The target is an OmpR/PhoB-type domain-containing protein from Bacillota.

Target sequence: MEYRRVIVHEQEIALTVKEFDILVLLIMNPGRVFTYEVIMDLVWNEDYTYYSRKAINNHVSNLRKKLKTEPGDPDYIKSVTGIGYKFALP

Starting nanobody, numbered sequentially along its chain: EVQLVESGGGVVQPGGSLRLSCAASGFTFSDYSMYWYRQAAGIERELIASIRSSGSTYYVKSVKGRFTISRDNSENTMYLQMNSLRAEDTGLYYCAKSNVPGDITIIISDPDFHYWGQGTLVTVSS

In silico complex, binder last:
Amino acid sequence: MEYRRVIVHEQEIALTVKEFDILVLLIMNPGRVFTYEVIMDLVWNEDYTYYSRKAINNHVSNLRKKLKTEPGDPDYIKSVTGIGYKFALP
Amino acid sequence: EVQLVESGGGVVQPGGSLRLSCAASGFTFSDYSMYWYRQAAGIERELIASIRSSGSTYYVKSVKGRFTISRDNSENTMYLQMNSLRAEDTGLYYCAKSNVPGDITIIISDPDFHYWGQGTLVTVSS
């Protein structure tokens, strides 16, 4: 059995390593807010810097697009303004 | 506390049928995708069927057309109807709950991220 796979509406989607790791972090902890600093530490294993927020936001933007396989698909990844991201049902 | 309790396993002849049940408690059952896995001796647990919170279903090729997964959200129970059973269907059948609500399925290598029942044994032998 192959691992590190994501399936939405019976369609497997291809994520980069960072996109997958962000998704797993958030989706396995529904409702929990992960700050930009914590995401950088847990996903990149790096200290938070001036550029970290943009890098995280770009990966999340791509992840959100890939998770929408059909019109009307919900946006499960919620921005918590100025703080970070969480996974929640719409 | 999340609890999943499987039942309905037993010994059947090839070509026979069994109906498995998974009674769930400790979470909002209707929000979560639910899964049946099986484990034969000496083999890793394998996914055989899933049913999403929306009610949509998935089957692996080896059981498609023979097994039917269903759920009753009012009874917090998932079912697996197994028909045309074969010797290779012998194994311990586990009910599992996704860690995530919604209609996304994630397949990861660490089983500690899944909630599992104790399993119910199905033996198909002549």
């Amino acid at each position: 059995m192959e691992y590190r796979r994501v399936i939405v509406h019976e369609q497997e989607i291809a994520l980069t390593v960072k996109e997958f790791d962000i998704l797993v972090l958030l989706i396995m902890n529904p409702g929990r807010v992960f700050t930009y600093e914590v995401i950088m530490d847990l996903v990149w294993n790096e200290d938070y810097t001036y550029y970290s927020r943009k890098a995280i936001n770009n990966h999340v933007s791509n992840l959100r697009k890939k998770l929408k396989t059909e019109p009307g698909d919900p946006d499960y990844i919620k921005s918590v303004t100025g703080i970070g991201y969480k996974f929640a049902l719409p | 506390e999340v609890q999943l309790v499987e039942s309905g396993g037993g010994v059947v002849q090839p070509g026979g049928s069994l109906r498995l049940s998974c009674a769930a408690s400790g979470f909002t059952f209707s929000d979560y995708s639910m899964y049946w896995y099986r484990q034969a001796a000496g083999i890793e647990r394998e996914l055989i069927a899933s049913i999403r919170s929306s009610g949509s279903t998935y089957y692996v090729k080896s059981v498609k057309g023979r097994f039917t997964i269903s759920r009753d959200n009012s009874e917090n129970t998932m079912y697996l109807q197994m028909n045309s059973l074969r010797a290779e269907d012998t194994g311990l059948y586990y009910c599992a709950k996704s860690n995530v609500p919604g209609d996304i399925t994630i397949i990861i290598s660490d089983p500690d991220f899944h909630y599992w029942g104790q399993g119910t044994l199905v033996t198909v032998s002549s």

None of these binders has been made or tested; structures and binding effects alike are computed.

Would I107L, in the binder's CDR3 loop, change predicted binding relative to the start?

Result: No, essentially not. Neither isoleucine nor leucine gives a reliable placement on the target, so there are no contacts to compare. The start remains the current lead.

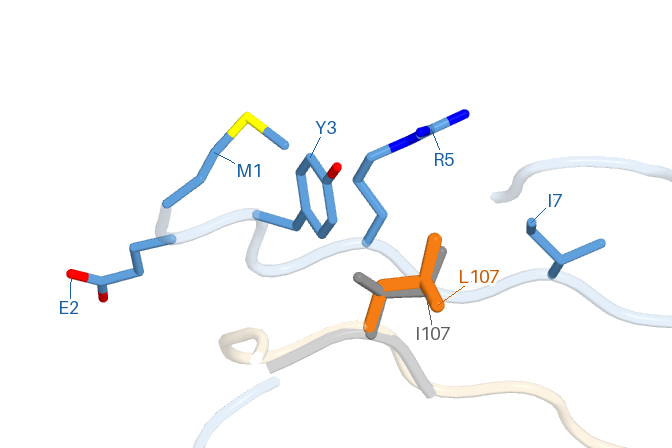
I107L near target Y3, R5 and I7, with the old side chain gray, the new one orange and target residues blue. In every panel, a dashed line is a polar contact in that particular model; the text follows the consensus of the predictions, so the two can differ.

Does the neighboring mutation I108L help or hurt?

Result: Neither, by prediction. Moving the side chain's branch point preserves its hydrophobic character, and the binder's position stays uncertain.

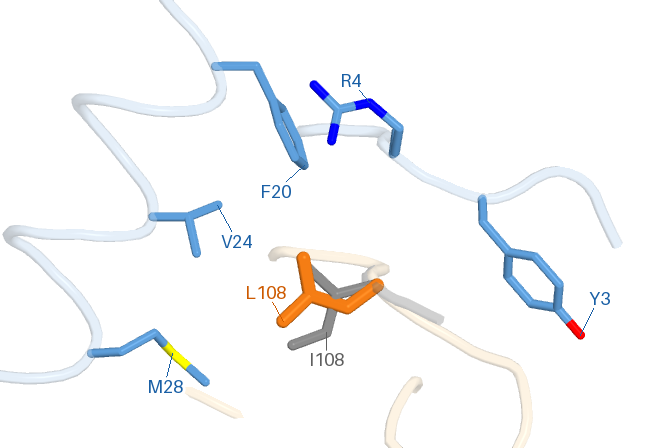
I108L with target F20, V24 and M28.

What is the verdict on D103E+T105D, also in CDR3?

Result: Neutral in the model. This candidate lengthens one acidic side chain and adds another, still without a trustworthy binding arrangement.

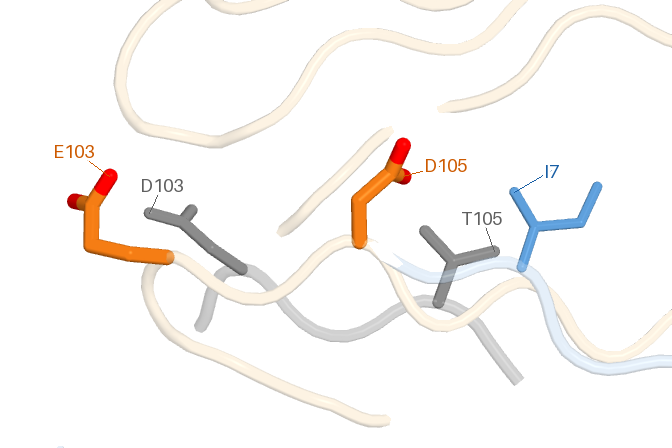
D103E+T105D near target I7, with the old binder overlaid on the new pose.

Would Y58H+I107L, spanning CDR2 and CDR3, bind any differently from the current lead?

Result: No, predicted binding is about the same. Adding a smaller ring at binder position 58 to the earlier leucine swap leaves the docking unresolved.

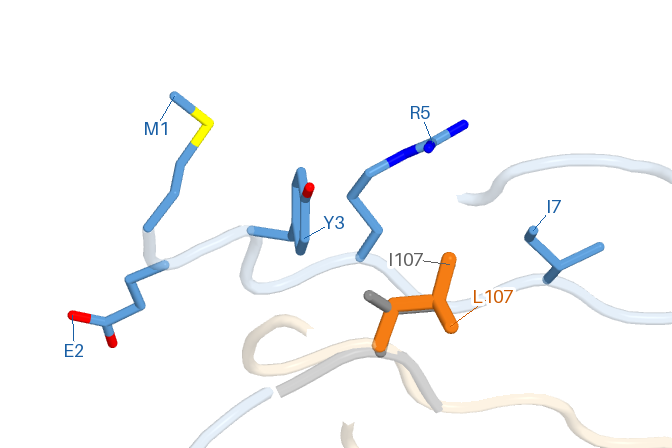
I107L, from Y58H+I107L, with target Y3, R5 and I7.

Does I104E, in CDR3, help or hurt?

Result: It hurts predicted binding. A charge may be unwelcome in place of this hydrophobic side chain, but neither version is placed reliably enough for contacts to show why.

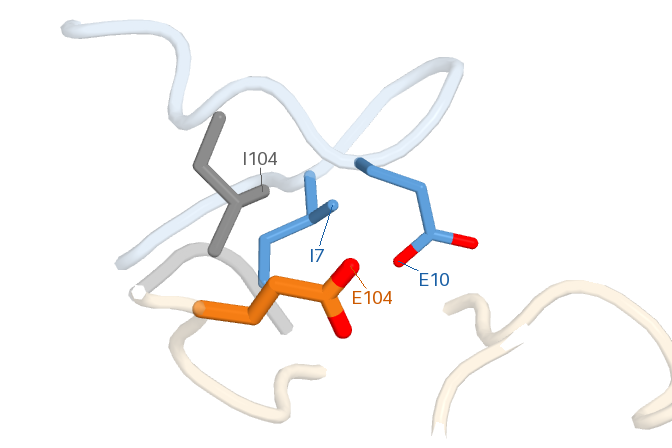
I104E near target I7 and E10, with the old binder overlaid on the new pose.

And the verdict on S98D+V100S, in the same loop?

Result: Highly beneficial by prediction, and this candidate becomes the current lead. The binder now adopts a well-defined position. Yet its D98 has no consistent target contact, and its S100 only grazes target I27, so direct contacts do not explain the gain. The pair may favor a suitable CDR3 shape, though neither mutation can be credited alone.

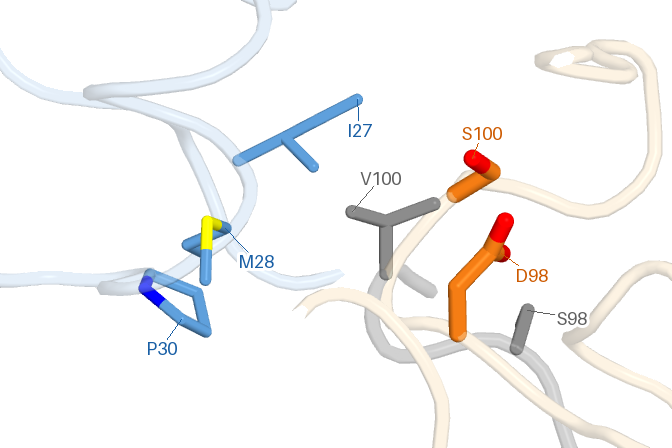
S98D+V100S with target I27, M28 and P30.

Would P101R, in CDR3, leave the binder holding the target any differently?

Result: Yes, more weakly in the model. Binder P101 rests against target Y76 and F87, whereas arginine lies against target L89. Binder N99 also loses its hydrogen bond to the target's I27 backbone, and new contacts with target M1 and M28 do not compensate. Compact, rigid proline probably suits both the aromatic patch and the loop's shape.

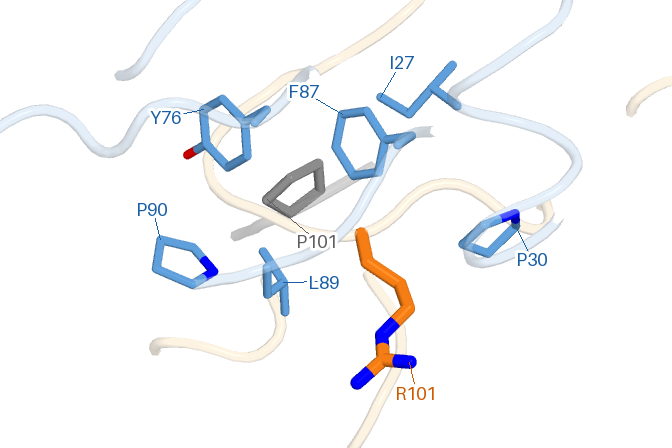
P101R with target Y76, F87 and L89.

Does the CDR3 pair P101R+S109V help or hurt?

Result: It is predicted to hurt. Binder R101 again gives up the aromatic patch, now only brushing target L89. The binder shifts, and its residue 109 trades contact with target Y3 for packing against target R5 and I7 and backbone hydrogen bonds with R4 and R5. Those bonds apparently cannot offset the losses, which include framework contacts with target M1.

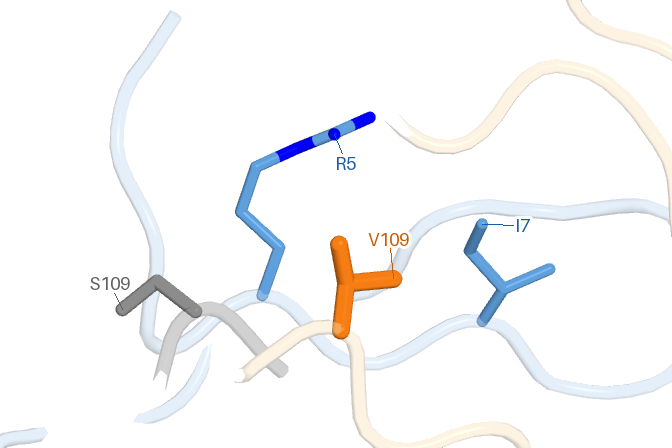
S109V near target R5 and I7, with the old binder overlaid on the new pose.

What is the verdict on Y58Q, in CDR2?

Result: Detrimental to predicted binding. Binder Y58 hydrogen-bonds to target R5 and leans on target I7, while glutamine scarcely reaches I7. Glutamine can form hydrogen bonds too, but probably lacks the reach and broad surface useful here.

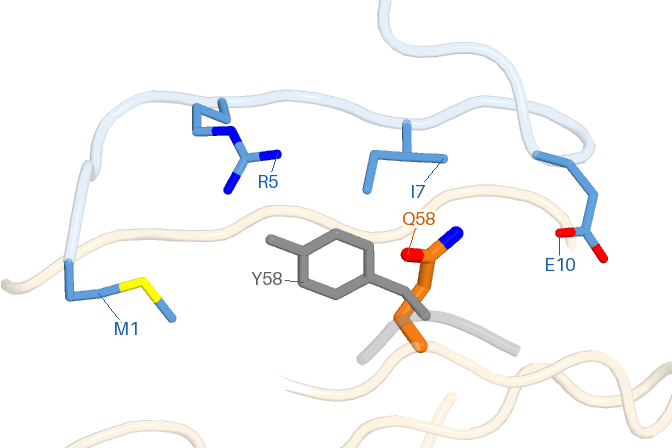
Y58Q with target M1, R5, I7 and E10.

Would T105L, in CDR3, bind any differently from the current lead?

Result: Yes, far more strongly by prediction, making it the current lead. Both residues hydrogen-bond through their backbone to that of target I7, but leucine also packs against I7. Covering this hydrophobic strand residue plausibly drives the gain. Binder D103 loses its hydrogen bond to target Y76 but also escapes the like charge of target D73, which may contribute.

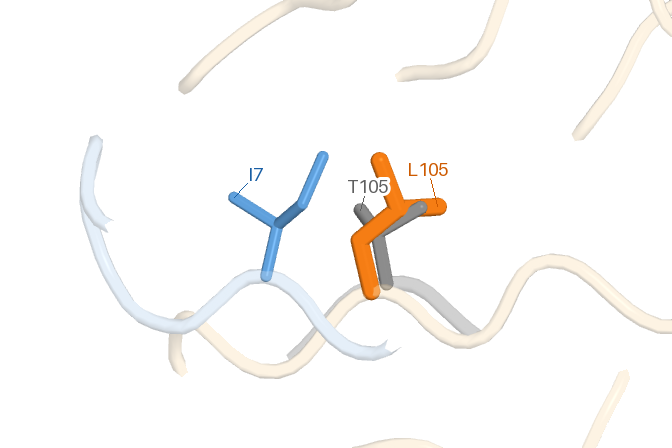
T105L with target I7.

Does S109W+F113L, further along CDR3, help or hurt?

Result: It hurts predicted binding badly. The binder shifts, its residue 109 leaving target Y3 for M1 and R5 and pairing backbones with R4 and R5. Binder L113 keeps phenylalanine's contacts with target V24 and M28 but misses I27. Binder R52 and N99 lose their hydrogen bonds to the target's backbone. Added bulk at 109, the missing ring at 113, or both could be responsible.

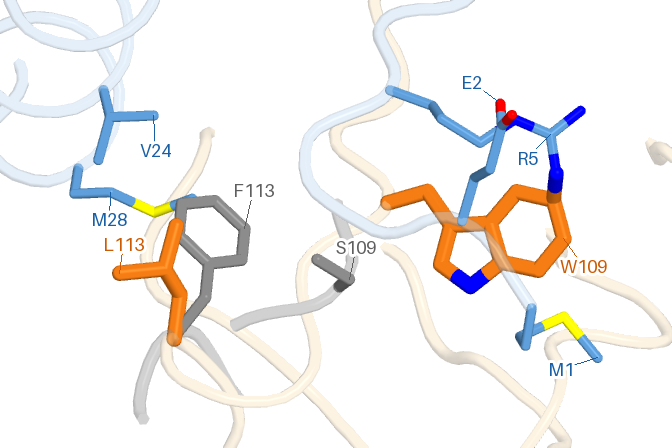
S109W+F113L near target M1, R5, V24 and M28, with the old binder overlaid on the new pose.

The verdict on S100V+S109T, both in CDR3?

Result: Detrimental in the model. Valine presses against target I27, which serine only skims. Threonine replaces contact with target Y3 by hydrogen bonds to the backbone of target E2, R4 and R5. However, the binder docks differently, so richer local contacts need not mean a better overall fit.

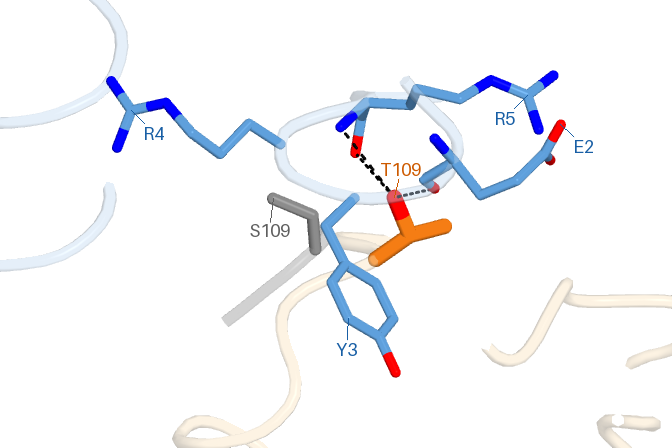
S109T near target E2, Y3, R4 and R5, with the old binder overlaid on the new pose.

Would N99F, in CDR3, change how tightly the binder holds?

Result: Yes, it is expected to bind far more weakly. Binder N99 hydrogen-bonds to the target's I27 backbone and nestles against I27 and P30. Phenylalanine's side chain cannot make that bond and meets target M28 instead, while binder R52 loses its bond to target H9. The small amide probably serves as an anchor that hydrophobic bulk cannot replace.

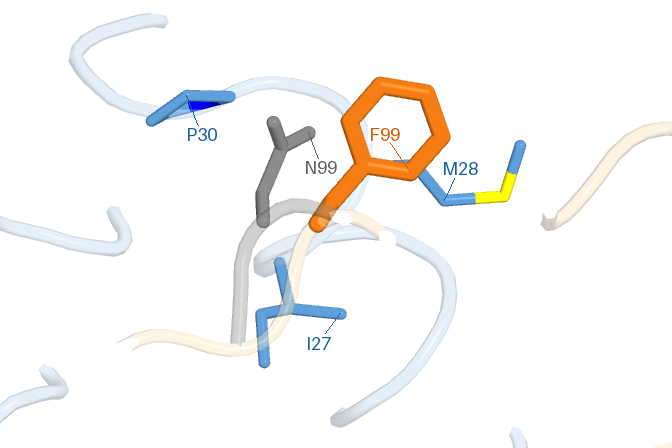
N99F with target I27, M28 and P30.

Does Y58W+L105I, across CDR2 and CDR3, help or hurt?

Result: It hurts greatly, by prediction. In the current lead, binder Y58 and L105 both pack against target I7. Tryptophan retains only tyrosine's contact with target M1, and isoleucine only the backbone bond to I7. Both replacements offer ample hydrophobic surface, so shape seems to matter, though their effects cannot be separated.

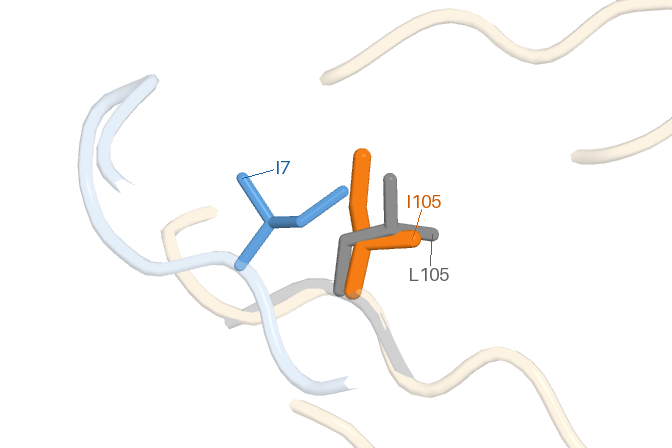
L105I, from Y58W+L105I, with target I7.

What is the verdict on the CDR3 pair D103T+L105Q?

Result: Strongly detrimental to computed binding. Both positions keep their backbone pairing, but threonine loses aspartate's additional hydrogen bond to target H9, bonding to target Y76 instead. Glutamine lacks leucine's packing against target I7, and binder Y58 also leaves that residue as binder I107 meets it. Binder R52 loses its bond to target H9. Backbone pairing apparently needs support from well-fitted side chains.

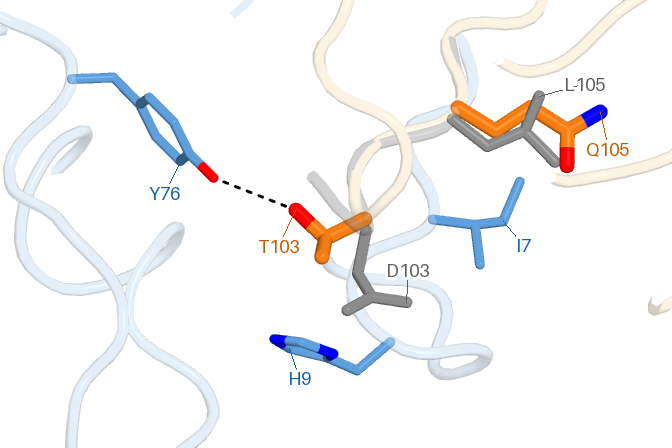
D103T+L105Q with target I7, H9 and Y76.

Would G102F, in CDR3, bind any differently from the current lead?

Result: Yes, far more weakly in the prediction. Glycine and phenylalanine alike hardly contact target Y76, so the ring adds little. Binder R52 gains packing against target H9, but binder D103 approaches the like-charged target D73. That repulsion may contribute, and the loop may need a backbone bend that glycine makes easily.

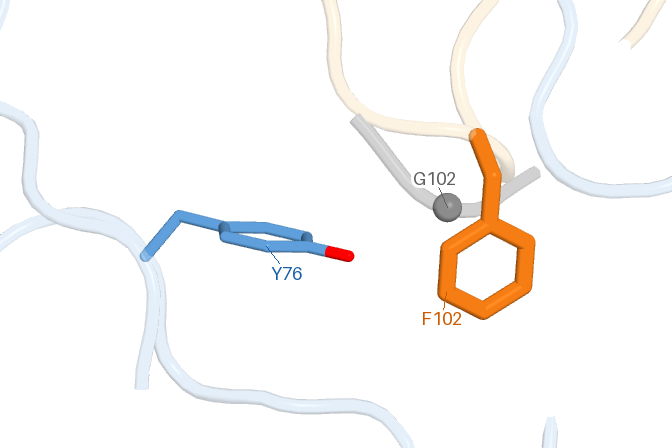
G102F with target Y76.

The best-ranked design overall carries S98D+V100S+T105L, and is predicted to bind far more strongly than the start.

Final sequence: EVQLVESGGGVVQPGGSLRLSCAASGFTFSDYSMYWYRQAAGIERELIASIRSSGSTYYVKSVKGRFTISRDNSENTMYLQMNSLRAEDTGLYYCAKDNSPGDILIIISDPDFHYWGQGTLVTVSS

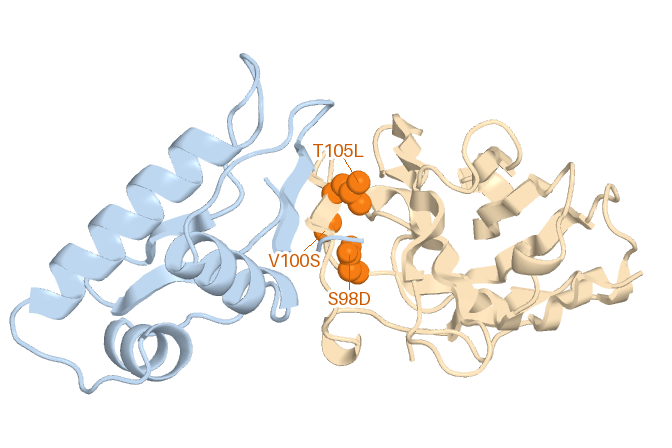
The final complex, with the target pale blue, the binder pale orange and the side chains of S98D+V100S+T105L as orange spheres.

So what does this target want from a binder? The predictions favor a CDR3 whose residues 103, 105 and 107 pair backbones with target H9, I7, R5 and R4. Along that stretch they favor aspartate at 103, bonding to target H9, and leucine at 105, covering target I7 together with the binder's Y58. Hydrophobic binder residues I106, I108 and F113 cover the target's helical face of F20, L23, V24, I27 and M28.

Elsewhere in the binder, they favor asparagine at 99 to bond to the target's backbone, proline at 101 against target Y76 and F87, glycine at 102, and a hydrophobic residue at 104. They also favor the polar pair D98 and S100, despite its scant contact, and serine at 109, although replacements there appear only alongside other mutations.

The predictions argue against bulky replacements at binder positions 99, 101 and 102, an acid at 104, and changes that pull 58 or 105 off target I7. New contacts are a poor bargain in these models when they cost the established fit.